User: The target is TnpV, a protein from Bacillota, and the binder is a nanobody, numbered here sequentially along its chain.
Target sequence: MKIKYHKVGDYYYPNLEINKDKVHLSKYGRMKLIFMKEYQKGLYFKLLSTNELNNYLQTIDVEASELYDQLLVDFKKKRNITGNMKEKNQMLWIQEMNNVEICIDELIKNEVIYA
Starting binder sequence: QVQLVESGGGLVQAGGSLRLSCAASGIIFFTYRMGWYRQAPGKERELVAGIGLLGGITYYADSVKGRFTISRDNAKNTVYLQMNSLKPEDTAVYYCAASRTLDWSSAYWGQGTQVTVSS
Structures and outcomes alike are computed: the effect of each mutation is inferred from how a structure prediction model scores the interface, not from any measurement. Suppose arginine 100 to leucine and leucine 102 to proline, both in CDR3, were present together. Would this binder become a poorer binder of the target?

Expert: In the starting design, Arg100 packs against the target's Glu111 and Ala115 and forms a salt bridge with Glu111. Leu102 packs among the target's Pro14, Tyr56, Thr59 and Ile60, and its backbone hydrogen-bonds to Tyr5. Yes, a much poorer one is predicted. The model no longer places the variant confidently, so there are no new contacts to read. Leucine cannot replace arginine's charge, which may be much of the trouble, but the pair doesn't separate the two mutations. The starting design remains the best design so far.

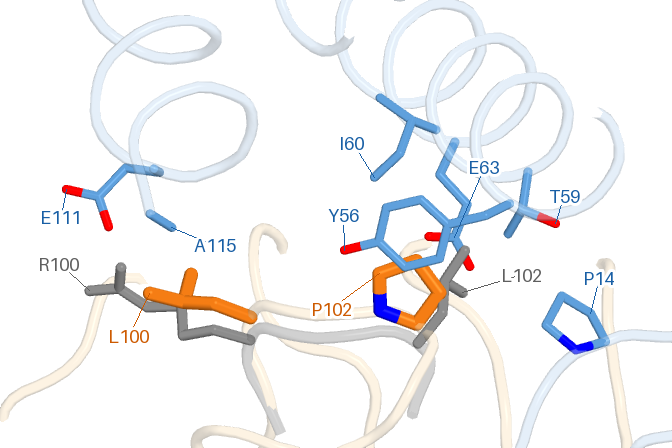
Arginine 100 to leucine and leucine 102 to proline, with the old side chains in gray, the new ones in orange and the target's Pro14, Tyr56, Thr59, Ile60, Glu63, Glu111 and Ala115 in blue. Only one of the repeated predictions is pictured each time, with dashes for its possible hydrogen bonds; the text counts only contacts that most of the models share.

User: Next, glycine 56 to tryptophan in CDR2. Is this variant predicted to bind the target more tightly than the best design so far?

Expert: Gly56 has no side chain to offer and only grazes the target's Met1. No, the variant is predicted to bind less tightly. Trp56 does pack against the target's Glu66, so a contact is gained, yet the interface as a whole scores worse. Perhaps so large a side chain fits poorly where glycine sat. The mutation is dropped.

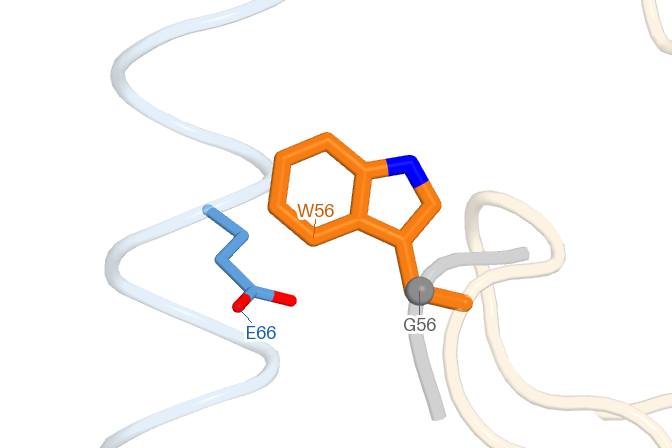
Glycine 56 to tryptophan, shown with the target's Glu66.

User: Now two CDR3 mutations: arginine 100 to lysine and aspartate 103 to glutamine. Is it true that they would leave binding to the target unaffected?

Expert: Arg100 holds the salt bridge with the target's Glu111, and Asp103 packs against the target's Tyr13. Yes, binding is predicted to be essentially unaffected. Lys100 keeps the salt bridge and still packs on Glu111, while Gln103 packs on Tyr11 instead of Tyr13. The likely reason is that lysine preserves the positive charge facing an acidic residue. With no gain, neither mutation is carried forward.

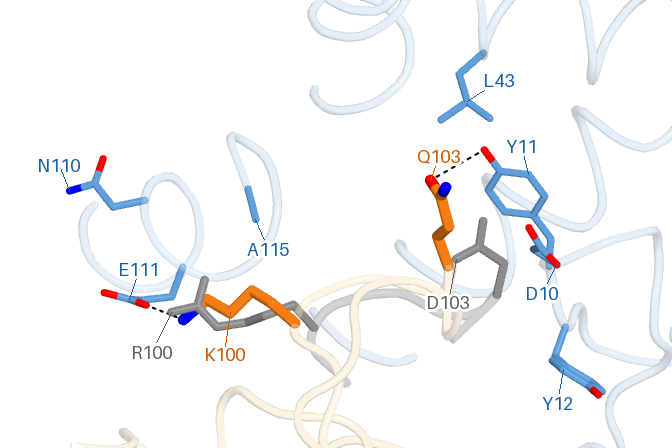
Arginine 100 to lysine and aspartate 103 to glutamine, shown with the target's Asp10, Tyr11, Tyr12, Leu43, Asn110, Glu111 and Ala115.

User: Leucine 54 to methionine, in CDR2. Does it reduce the binder's predicted affinity for the target?

Expert: Leu54 packs against the target's Glu66, Leu67 and Gln70. No, affinity is predicted to increase. Met54 packs on the same three residues, and nearby the binder's Ile57 now packs on the target's Val62 rather than Glu63. Methionine is long, flexible and nonpolar, which may suit a patch that mixes a leucine with the chains of polar residues. This mutation stands alone, so the predicted gain is its own. Met54 is carried forward in the best design so far.

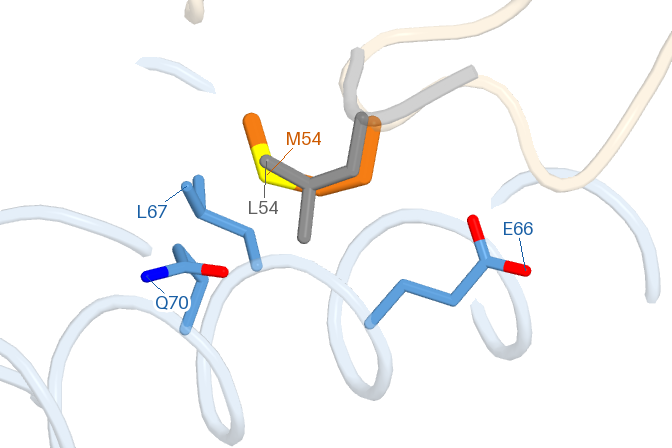
Leucine 54 to methionine, shown with the target's Glu66, Leu67 and Gln70.

User: Tyrosine 59 to alanine, also in CDR2. A colleague thinks this variant would be predicted to bind the target more poorly than the best design so far. Is that right?

Expert: In the best design so far, Tyr59 has no steady contact with the target. No, binding is predicted to be comparable. The pose shifts: Ala59 packs on the target's Tyr5, and the binder's Asp103 packs on Tyr11. A side chain that was contributing no steady contact can plausibly be trimmed at little cost. With no gain, Tyr59 stays.

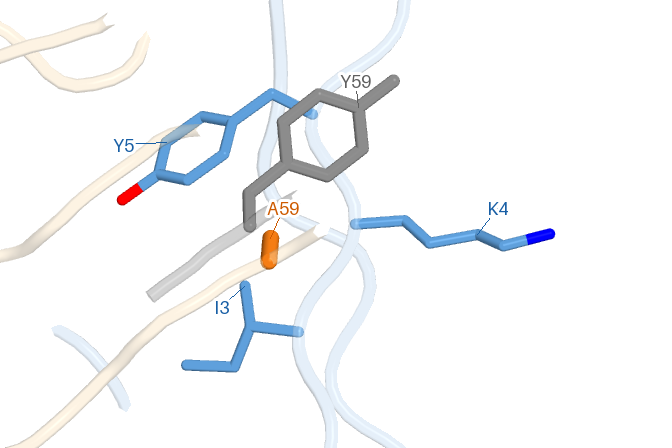
Tyrosine 59 to alanine, shown with the target's Ile3, Lys4 and Tyr5.

User: Glycine 52 to lysine in CDR2, together with aspartate 103 to valine in CDR3. How would you characterise their impact on the bound state?

Expert: Gly52 only brushes the target's Glu63, and Asp103 has no steady contact. The bound state is predicted to be strongly destabilised. The binder settles into a different pose, in which Lys52 packs on the target's Glu111 and Val103 touches nothing steadily. Lysine's charge could suit an acidic residue, so charge doesn't explain the loss; its bulk in place of glycine might. The two mutations can't be told apart, and both are dropped.

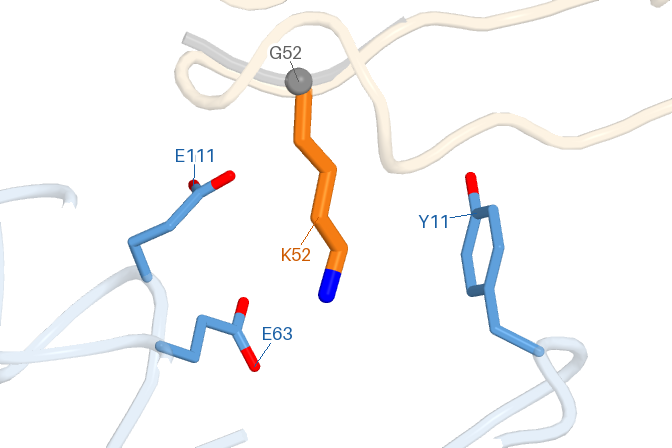
Glycine 52 to lysine, with the old binder laid onto the new pose, shown with the target's Tyr11, Glu63 and Glu111.

User: Suppose arginine 100 to tyrosine were present, by itself. Would this binder become a poorer binder of the target?

Expert: Arg100 now makes two kinds of contact with the target's Glu111: a salt bridge, and a hydrogen bond from its side chain to the Glu111 backbone. Yes, a far poorer one is predicted, and the model finds no placement it trusts. Tyrosine is large and can hydrogen-bond, but it carries no positive charge to pair with Glu111, which is the probable reason. Arg100 stays.

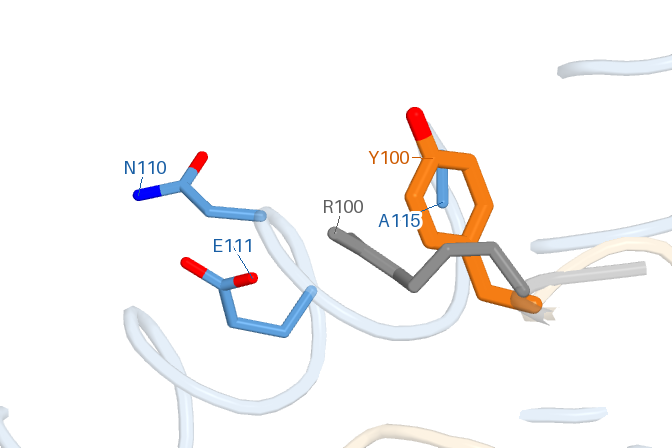
Arginine 100 to tyrosine, with the variant laid onto the earlier design's pose, shown with the target's Asn110, Glu111 and Ala115.

User: Phenylalanine 30 to isoleucine in CDR1, with leucine 102 to proline in CDR3. Is this variant predicted to bind the target more tightly than the best design so far?

Expert: Phe30 packs on the target's Leu67 and Leu71, and Leu102 on Tyr56, Thr59 and Ile60. Yes, it is predicted to bind more tightly. Ile30 and Pro102 keep all of those contacts. Elsewhere in the binder, Ile28 gains packing on Glu111, Thr31 on Val112 and Asp103 on Tyr56. Both replacements are nonpolar, which fits their greasy surroundings, though the contacts don't show which one helps. Proline 102 also featured in the first variant, but there Arg100 was lost as well. Ile30 and Pro102 both join the best design so far.

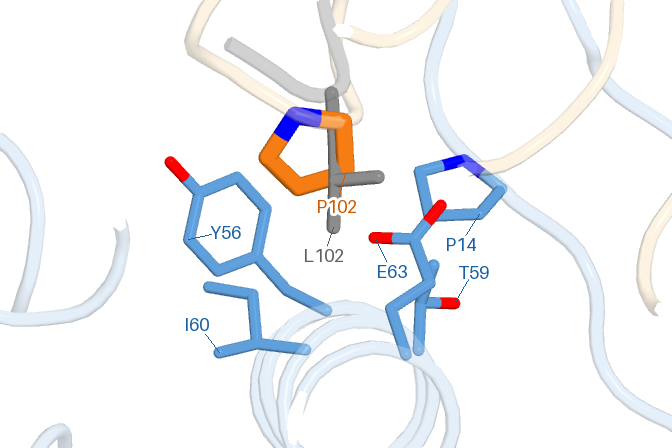
Leucine 102 to proline, shown with the target's Pro14, Tyr56, Thr59, Ile60 and Glu63.

User: On this new background, try arginine 100 to tyrosine again. Is it true that it would leave binding to the target unaffected?

Expert: Arg100 still has its salt bridge and backbone hydrogen bond to the target's Glu111, and it also packs on Ala115. No, binding is predicted to drop sharply. Once more the complex can't be modelled with confidence. The same result on two backgrounds strengthens the inference that a positive charge is needed here. Arg100 stays.

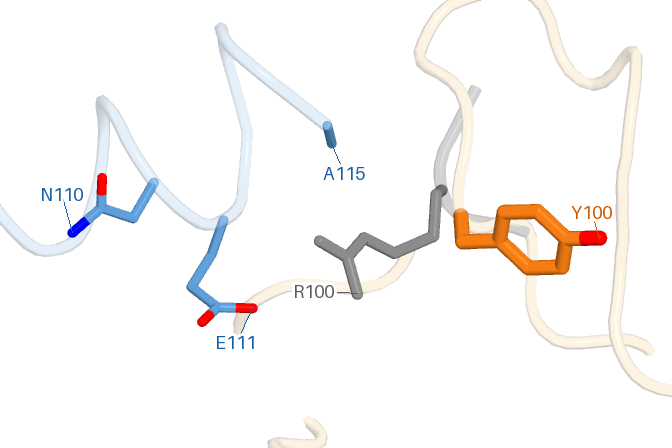
Arginine 100 to tyrosine on the newer background, with the variant laid onto the earlier design's pose, shown with the target's Asn110, Glu111 and Ala115.

User: Aspartate 103 to glutamate, in CDR3. Does it reduce the binder's predicted affinity for the target?

Expert: Asp103 packs on the target's Tyr56. No, affinity is predicted to hold steady. Glu103 hydrogen-bonds to Tyr56, packs on Tyr13 and Tyr56, and pairs backbone to backbone with Tyr12; Pro102 also packs on Pro14. Glutamate has the same charge and a longer reach, which may explain the extra contacts, but they bring no predicted gain. Asp103 stays.

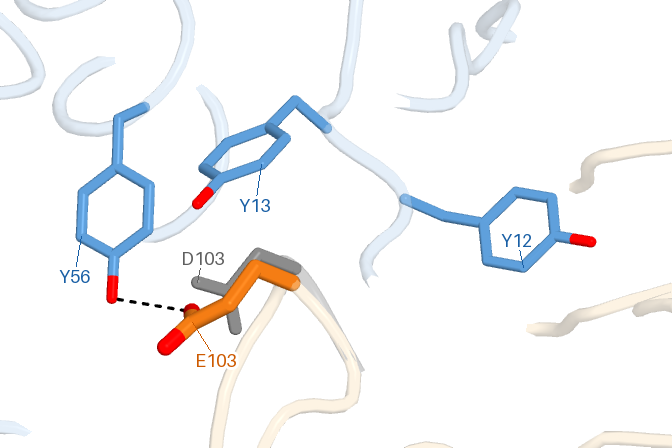
Aspartate 103 to glutamate, shown with the target's Tyr12, Tyr13 and Tyr56.

User: Isoleucine 30 to leucine in CDR1, with threonine 58 to arginine in CDR2. My colleague expects this variant to be predicted a poorer binder than the best design so far. Your opinion?

Expert: Ile30 packs on the target's Leu67 and Leu71, while Thr58 has no steady contact. Your colleague is right: binding is predicted to be weaker. Leu30 hardly reaches those two leucines, Arg58 just grazes Ile3, and the binder's Ile57 loses its packing on Val62. Leucine is as greasy as isoleucine, so a difference in shape may matter, though arginine 58 could share the blame. Both are dropped.

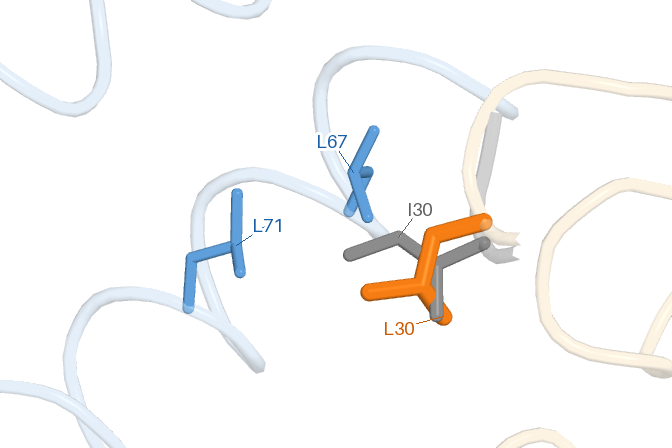
Isoleucine 30 to leucine, shown with the target's Leu67 and Leu71.

User: Threonine 31 to serine in CDR1, plus threonine 101 to tyrosine in CDR3. How would you characterise their impact on the bound state?

Expert: Thr31 packs on the target's Glu111 and Val112, and Thr101 lightly touches Tyr56. The bound state is predicted to be strongly destabilised, with no reliable placement of the binder. Serine is only slightly smaller than threonine, so the much bulkier tyrosine 101 is the likelier culprit, but nothing isolates it. Neither is kept.

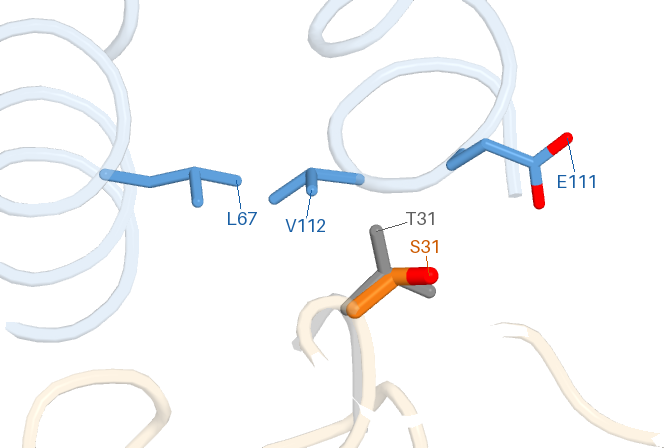
Threonine 31 to serine, with the variant laid onto the earlier design's pose, shown with the target's Leu67, Glu111 and Val112.

User: Suppose threonine 31 to lysine and arginine 33 to leucine, both in CDR1, were present. Would this binder become a poorer binder of the target?

Expert: Thr31 packs on the target's Glu111 and Val112; Arg33 packs on Glu63 and forms a salt bridge with it. Yes, a much poorer one is predicted, and the model can't settle on a pose. Leucine 33 gives up the charge that pairs with Glu63, a plausible cause, although lysine 31 changed too. Both are dropped.

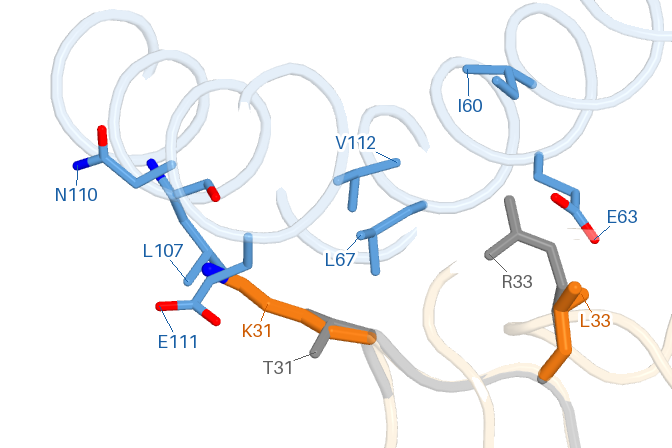
Threonine 31 to lysine and arginine 33 to leucine, with the variant laid onto the earlier design's pose, shown with the target's Ile60, Glu63, Leu67, Leu107, Asn110, Glu111 and Val112.

User: Arginine 33 to phenylalanine, with tyrosine 59 to phenylalanine in CDR2. Is this variant predicted to bind the target more tightly than the best design so far?

Expert: Arg33 has its salt bridge with the target's Glu63, and Tyr59 no steady contact. No, it is predicted to bind less tightly. Phe33 packs on Thr59 and Glu63, and Phe59 on Lys4 and Tyr5. Several neighbours rearrange, with some contacts won and others lost. Packing without the salt bridge seems a poor exchange beside an acidic residue, though the mutations came as a pair. Arg33 and Tyr59 stay.

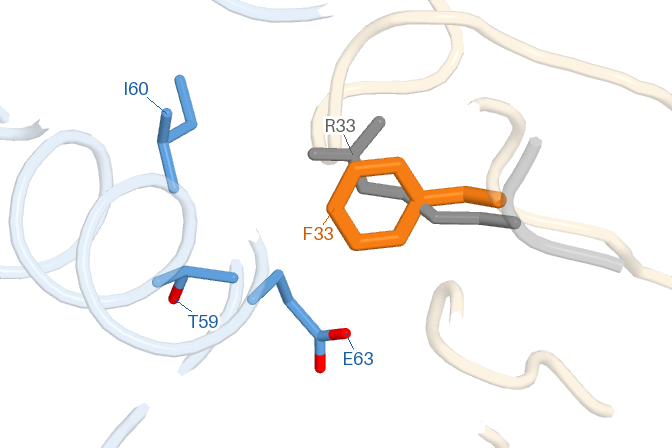
Arginine 33 to phenylalanine, shown with the target's Thr59, Ile60 and Glu63.

User: Threonine 31 to glutamate in CDR1 and glycine 52 to leucine in CDR2. Is it true that they would leave binding to the target unaffected?

Expert: Thr31 packs on the target's Glu111 and Val112, and Gly52 skims Glu63. No, binding is predicted to drop steeply, and no dependable pose emerges. Glutamate 31 would put a negative charge near the target's own Glu111, so repulsion is a reasonable guess; leucine 52 may contribute. Both are dropped.

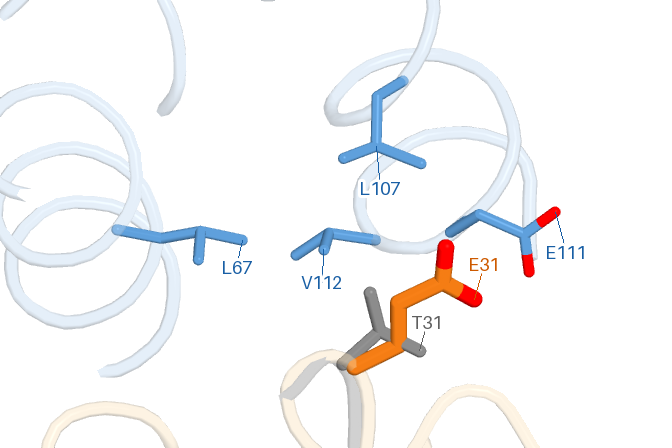
Threonine 31 to glutamate, with the variant laid onto the earlier design's pose, shown with the target's Leu67, Leu107, Glu111 and Val112.

User: Threonine 31 to tyrosine in CDR1, with tyrosine 59 to glutamine in CDR2. Does this pair reduce the binder's predicted affinity for the target?

Expert: Thr31 packs on the target's Glu111 and Val112, and Tyr59 has no steady contact. No, affinity is predicted to increase. Tyr31 packs on Leu67 and Glu111, and the backbone of the binder's Gly56 gains a hydrogen bond to Glu66. Ile28 loses its packing on Glu111, and Leu53 its packing on Val112. Gln59 still touches nothing steadily, so the larger, aromatic Tyr31 is the likelier source of the gain, though that isn't isolated. Both mutations enter the best design so far.

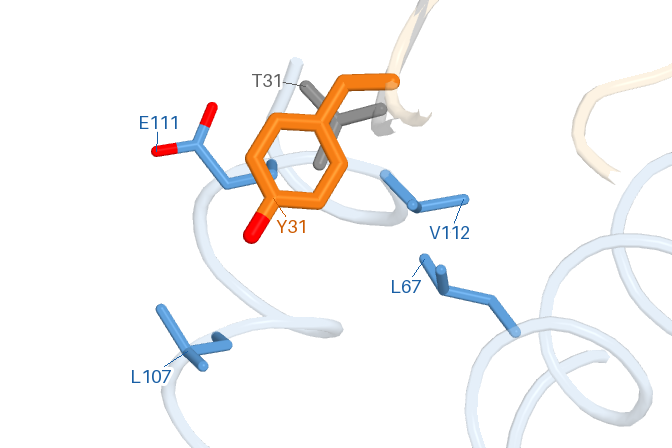
Threonine 31 to tyrosine, shown with the target's Leu67, Leu107, Glu111 and Val112.

User: Glycine 56 to threonine in CDR2, with serine 106 to asparagine in CDR3. My colleague thinks this variant would be predicted a poorer binder than the best design so far. Do you agree?

Expert: Gly56 makes that backbone hydrogen bond to the target's Glu66, and Ser106 has no steady contact. No, binding is predicted to be comparable. Thr56 hydrogen-bonds to Glu66 and packs on it, while Asn106 still makes no steady contact. One polar link to Glu66 seems to stand in for another. Neither mutation is carried forward.

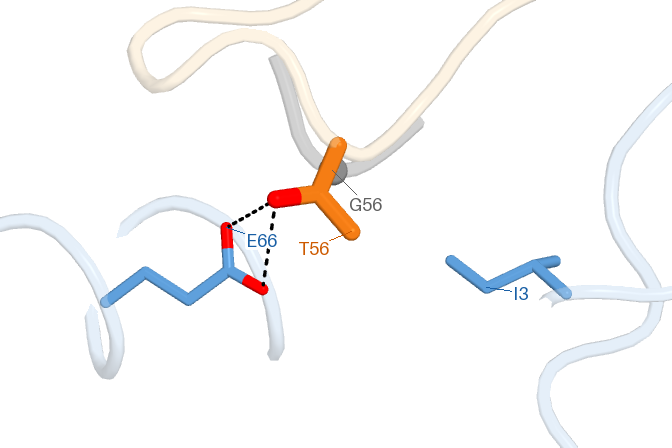
Glycine 56 to threonine, with the old binder laid onto the new pose, shown with the target's Ile3 and Glu66.

User: So which design is the overall best?

Expert: The one carrying methionine 54, isoleucine 30, proline 102, tyrosine 31 and glutamine 59. It is predicted to bind far better than the starting design, with moderate confidence in its interface.
Final binder sequence: QVQLVESGGGLVQAGGSLRLSCAASGIIFIYYRMGWYRQAPGKERELVAGIGLMGGITQYADSVKGRFTISRDNAKNTVYLQMNSLKPEDTAVYYCAASRTPDWSSAYWGQGTQVTVSS

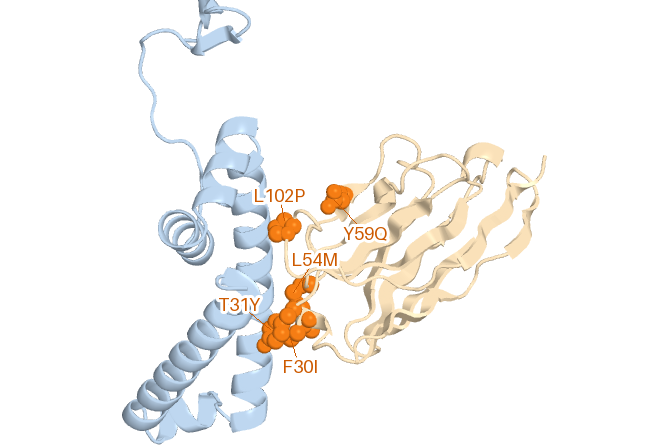
The whole final complex, with the target in pale blue, the binder in pale orange and the side chains that differ from the start as orange spheres.

User: What does this target want from a binder?

Expert: The predictions favor positive charge opposite its acidic helix residues. Position 100 needs a basic side chain for Glu111: arginine serves, lysine appears to, and tyrosine alone fails twice. Position 33 favors arginine for Glu63; leucine and phenylalanine both came with losses, each alongside another mutation.

Around those charges, the predictions favor fitted nonpolar contact. Methionine 54 suits Glu66, Leu67 and Gln70, the one gain isolated to a single mutation. Isoleucine 30 facing Leu67 and proline 102 against Tyr56, Thr59 and Ile60 do well together. At position 31, tyrosine looks best, while serine, lysine and glutamate all appeared in failed pairs.

Avoid bulk at glycine 56, where tryptophan hurts but threonine seems tolerated, and be wary of it at glycine 52, where lysine and leucine both sat in failed pairs. Positions 59 and 103 look more forgiving: alanine 59 and glutamate 103 each change little on their own. Above all, the predictions argue against trading away a salt bridge for packing alone.